User: The target is bacterial iron-binding protein IscA: MQGTTLPVQITERAVARIKQLLARRGKPDAYLRIGVRAGGCSGLEYVMQPEDAPRPNDLQFEHEGLRILIDPKSARILQGTTIDYTGELIGSGFRFHNPNAKRQCGCGTSFSL

The starting minibinder is: LEEAIRRMSFNEQMRGMDELDDDMNRKLEAGEASPADIRRFEREMDAYLNDFERKYMNKPPKQ

In silico complex, binder last:
Amino acid sequence: MQGTTLPVQITERAVARIKQLLARRGKPDAYLRIGVRAGGCSGLEYVMQPEDAPRPNDLQFEHEGLRILIDPKSARILQGTTIDYTGELIGSGFRFHNPNAKRQCGCGTSFSL
Amino acid sequence: LEEAIRRMSFNEQMRGMDELDDDMNRKLEAGEASPADIRRFEREMDAYLNDFERKYMNKPPKQ
């Protein structure tokens, strides 16, 4: 049980697209992991992927019917990030904007949905 | 040692945080996480994140 607020803002378009992708994969009830990892260009690589269950150290949130898992480091790094779905053909069509990052790298979003 | 973290590259620092989180999860899943383990995780993760924010993110408010 976490008393913290979801650190990211997910637009209605992004929520709708995520739910669509989970349903198409036969996983409408899966948890959604949102996180960051090292990217090849010295920028943040954003991760969204389905997971069947949380790990004990994960922070858990519910947002617009999505059950979201975020590891502690990602929660701090992602604070204030907006996740939108623009439909662009490059990558997944999702856009992450972190206003707190000093450098914005256009390198990939890792997305396994 | 915060000085060791200060010398890490971006990729080393991100990997270090991921490994620390994974180690804590493994201990918690096995029922082997002592209170000292949890406090050490919290201290070390804070050290990583404070240095990461200083290097790569907008400066946090000073206290």

Reply: All structures and binding changes here are computational predictions, not observations.

User: Should I expect N11D with D21N to boost the binder's grip?

Reply: No, expect about the same binding, so neither change is kept. Binder position 11 nearly loses touch with target Ala38. Asn21 keeps the hydrogen bond to target Asn57 without Asp21's negative charge beside target Asp71. A loss and a gain may be cancelling.

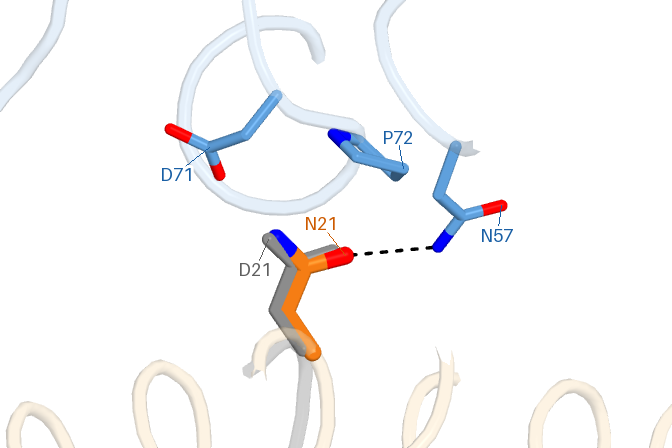
D21N near target Asn57, Asp71 and Pro72, with the old side chain gray, the new one orange and the target blue. In every panel, a dashed line is a polar contact in that particular model; the text follows the consensus of the predictions, so the two can differ.

User: Tag the D21N, K59R, K62R variant as better, worse or a tie.

Reply: Better, as predicted, and all three carry forward. Asn21 again removes a likely repulsion. In the binder's tail, where neither lysine made steady contact, Arg59 hydrogen-bonds to the target's Arg76 backbone and meets its Asn100, while Arg62 rests against Arg76 despite their like charges. No single change can take the credit.

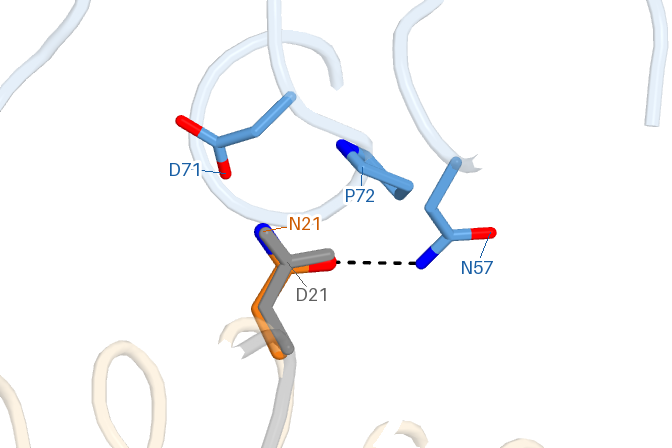
D21N beside target Asn57, Asp71 and Pro72.

User: What consequence do N21L and Y56E have for binding?

Reply: Predicted binding becomes far weaker than for the best design so far, and no reliable bound arrangement emerges. Leucine cannot make Asn21's hydrogen bond to target Asn57, and glutamate replaces an aromatic ring where the binder's backbone pairs with target Lys102. Either could be responsible.

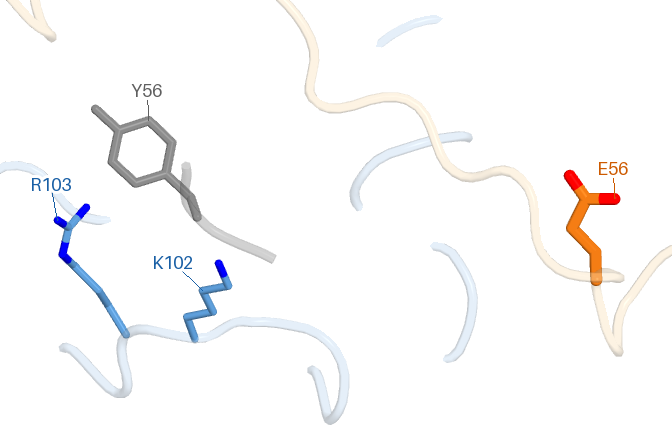
Y56E overlaid on the earlier design's pose, near target Lys102 and Arg103.

User: Do M24K, N50D and Y56H make the binder stickier?

Reply: No, it is predicted to be less sticky. Lys24 gains a hydrogen bond to target Asn57, Asp50 turns a hydrogen bond with target Arg76 into a salt bridge, and His56 keeps the backbone pairing. Binder Leu28 loses Asn57, but the contacts do not clearly explain the decline.

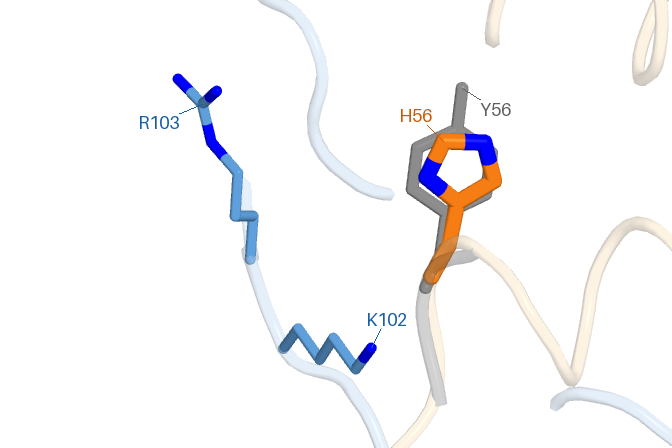
Y56H beside target Lys102 and Arg103.

User: If D22L, E42R and F52A were made, would binding suffer?

Reply: Yes, severely in the prediction, which finds no dependable docking. The changes remove Asp22's salt bridge to target Arg55 and the Phe52 ring that lay against target Ile77. Binder Glu42 had no steady contact, so the other two are likelier culprits.

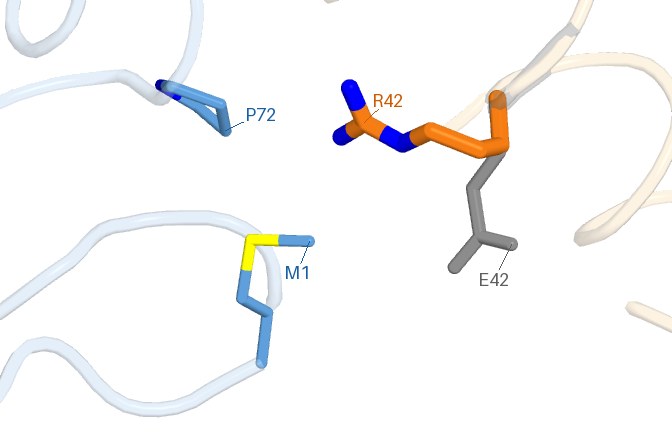
E42R overlaid on the earlier design's pose, near target Met1 and Pro72.

User: Should I expect N21S to boost binding?

Reply: No, expect a decline. Serine seems too short to reach target Asn57, and the hydrogen bond that both aspartate and asparagine made disappears. Binder Leu28 and Met45 also lose contact with target Asn57 and Lys73, respectively. Asn21 stays.

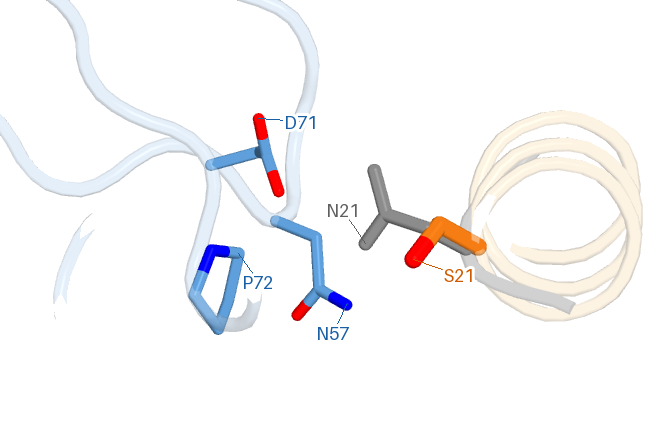
N21S near target Asn57, Asp71 and Pro72.

User: Is the E2P, I38A variant better, worse or a tie?

Reply: It is predicted to be better, and both changes are kept. Neither position, in the binder's first and third helices, steadily touches the target before or after. Binder Asn25 gains contact with target Asn57, perhaps through a shift in the fold, but the cause is unclear.

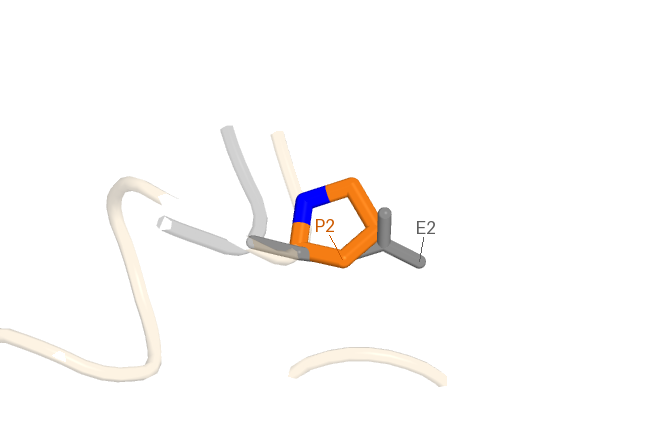
E2P, with no target residue close enough to draw.

User: What does F41Y do to binding?

Reply: Predicted binding is essentially unchanged, so Phe41 stays. The binder's ring trades packing against target Pro72 for a hydrogen bond to target Asn57, while binder Asn25 and Leu28 lose their packing there. The new bond may only offset those losses.

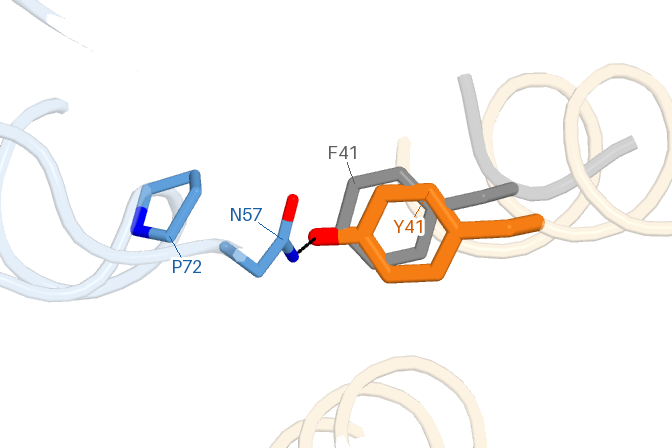
F41Y near target Asn57 and Pro72.

User: Do D18P and N25Q make the binder stickier?

Reply: No, it is predicted to be far less sticky, with no convincing binding position. Proline removes Asp18's salt bridge to target Lys73 and probably distorts the binder's second helix. The longer Gln25 may also fit poorly where asparagine nestled against target Arg55 and hydrogen-bonded to the Asn57 backbone.

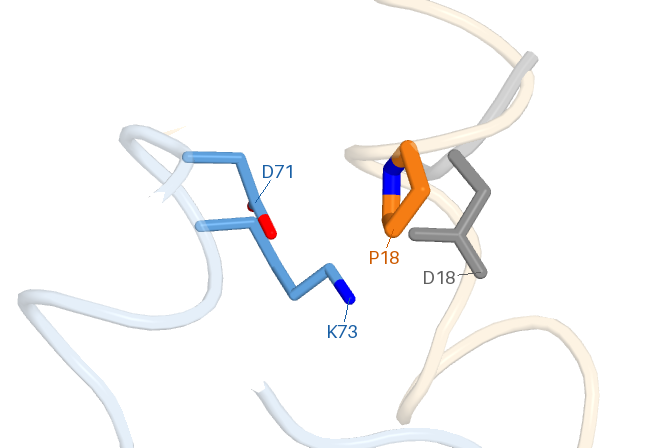
D18P overlaid on the earlier design's pose, near target Asp71 and Lys73.

User: Would binding suffer with Q13L?

Reply: No, it is predicted to improve, and Leu13 joins the best design so far. Neither side chain makes steady target contact, so the contacts offer no explanation. Leucine favors helices and might steady the one carrying binder Phe10 and Met14.

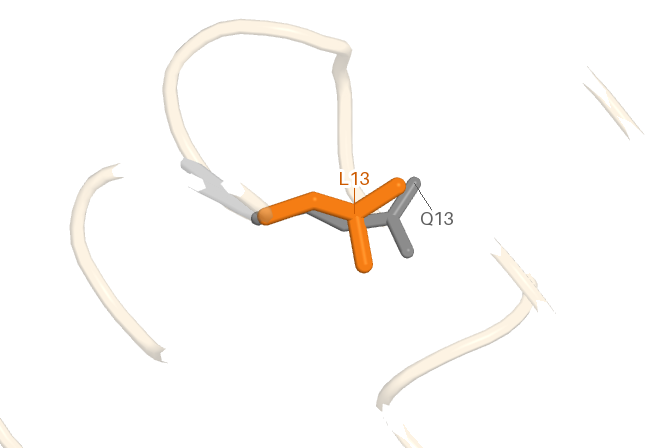
Q13L, with no target residue near enough to show.

User: Should I expect a boost from R26K?

Reply: No, expect no real change, and Arg26 stays. Both side chains are positive and only graze target Arg55, so little seems to be at stake.

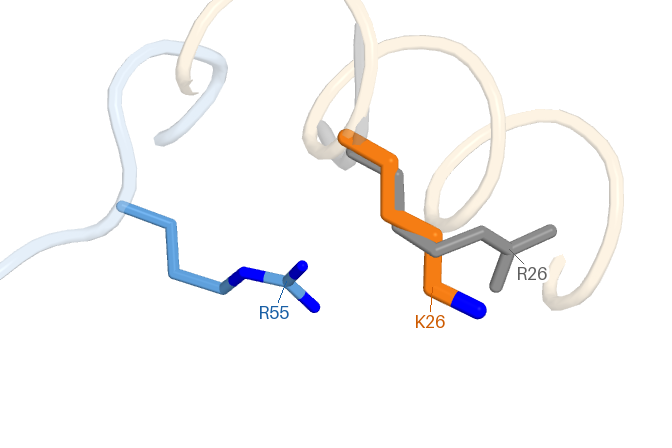
R26K beside target Arg55.

User: How would you tag E53Q with M57A: better, worse or tie?

Reply: Far worse, by prediction. Neutral Gln53 loses glutamate's salt bridge to target Arg76, and small Ala57 gives up methionine's packing against target Asn100 and Ala101. Binder Asn50 and Arg59 also lose their hydrogen bonds to Arg76, suggesting that this whole patch loosens.

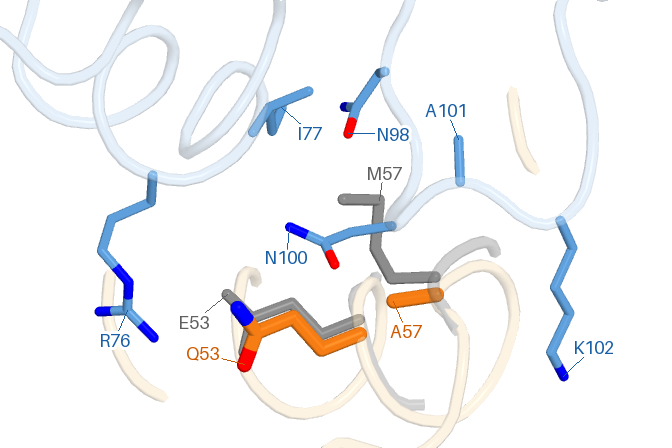
M57A and E53Q near target Arg76, Ile77, Asn100, Ala101 and Lys102.

User: What consequence does F52L have?

Reply: Predicted binding becomes weaker. Leu52 still touches target Ile77, which binder Met14 now reaches too, but binder Arg54 loses its backbone hydrogen bond to target Lys102. The larger ring may seat the end of the third helix better.

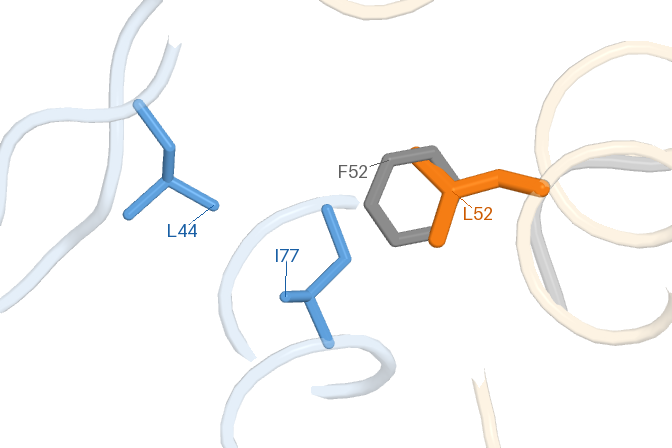
F52L near target Leu44 and Ile77.

User: Is the binder stickier with N50F and Y56Q?

Reply: No, less sticky in the model. Phe50 cannot make asparagine's hydrogen bond to target Arg76, while Gln56 preserves the backbone pairing with target Lys102. The binder's second helix also rearranges its contacts around target Val36 to Ala38. Every variant replacing Tyr56 fares worse, but none changes it alone.

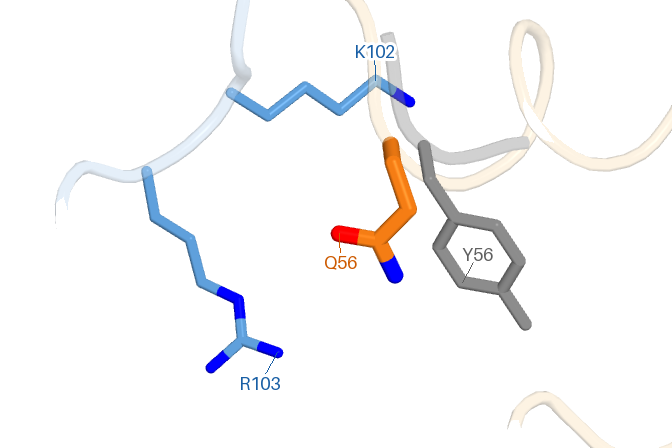
Y56Q beside target Lys102 and Arg103.

User: Would M17F, L28A and M45L make binding suffer?

Reply: Yes, a large drop is predicted. Phe17 and Leu45 still touch target Lys73, but may mold around it less well than flexible methionines. Ala28 keeps target Pro56 and loses Asn57, and binder Phe10 slips off target Ala38 and Ser42. The blame cannot be divided.

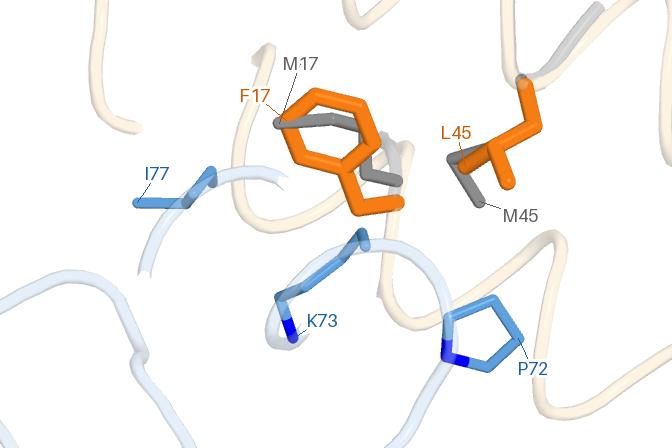
M17F and M45L near target Pro72, Lys73 and Ile77.

User: Should I expect F10T with M14F to boost binding?

Reply: No, expect a decline. Phe14 keeps methionine's contacts with target Val36, Arg37 and Ala38 and adds Leu44, Lys73 and Ile77. However, small Thr10 only brushes the surface that phenylalanine covered at target Ala38, Ser42, Gly43 and Leu44, which may outweigh that gain.

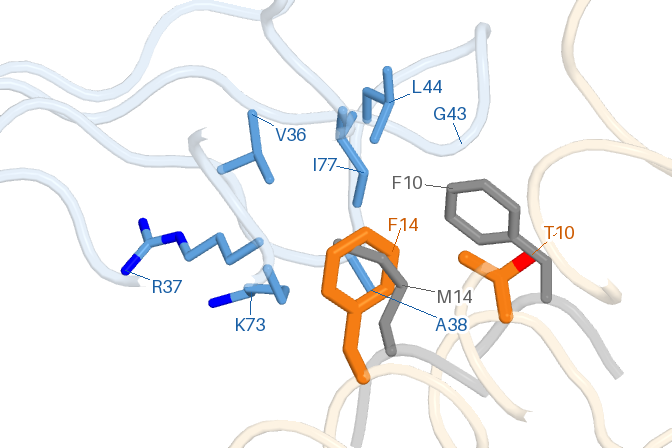
M14F and F10T near target Val36, Arg37, Ala38, Gly43, Leu44, Lys73 and Ile77.

User: Which design comes out best overall?

Reply: The one from round ten, carrying E2P, Q13L, D21N, I38A, K59R and K62R. Its modelled interface is confident, and it is predicted to bind far better than the start: LPEAIRRMSFNELMRGMDELNDDMNRKLEAGEASPADARRFEREMDAYLNDFERKYMNRPPRQ

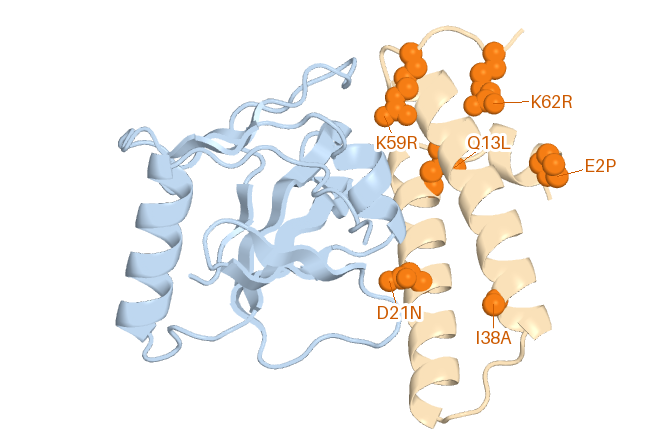
The final complex, with the target pale blue, the binder pale orange and the changed side chains as orange spheres.

User: What does this target want from a binder?

Reply: The predictions favor hydrophobic cover: binder Phe10 and Met14 on the target's strands around Ala38, Met17 and Met45 against its Lys73, Leu28 on its Pro56, and Leu49 and Phe52 on its Ile77.

They also favor acids facing the target's positive residues: binder Asp18 for Lys73, Asp22 and Glu29 for Arg55, and Asp46 and Glu53 for Arg76. Binder Asn21 and Asn25 supply neutral hydrogen bonds to target Asn57, and Asn50 to Arg76. Binder residues 54 to 59 grip the target's Asn100 to Lys102 loop and Arg76, largely through backbone hydrogen bonds.

They argue against shrinking Asn21 or Phe52 and, less certainly because those changes come in groups, against shrinking Phe10 or Met57, removing salt bridges or putting proline mid-helix. Extra contacts do not guarantee better predicted binding, and positions away from the interface can still improve it.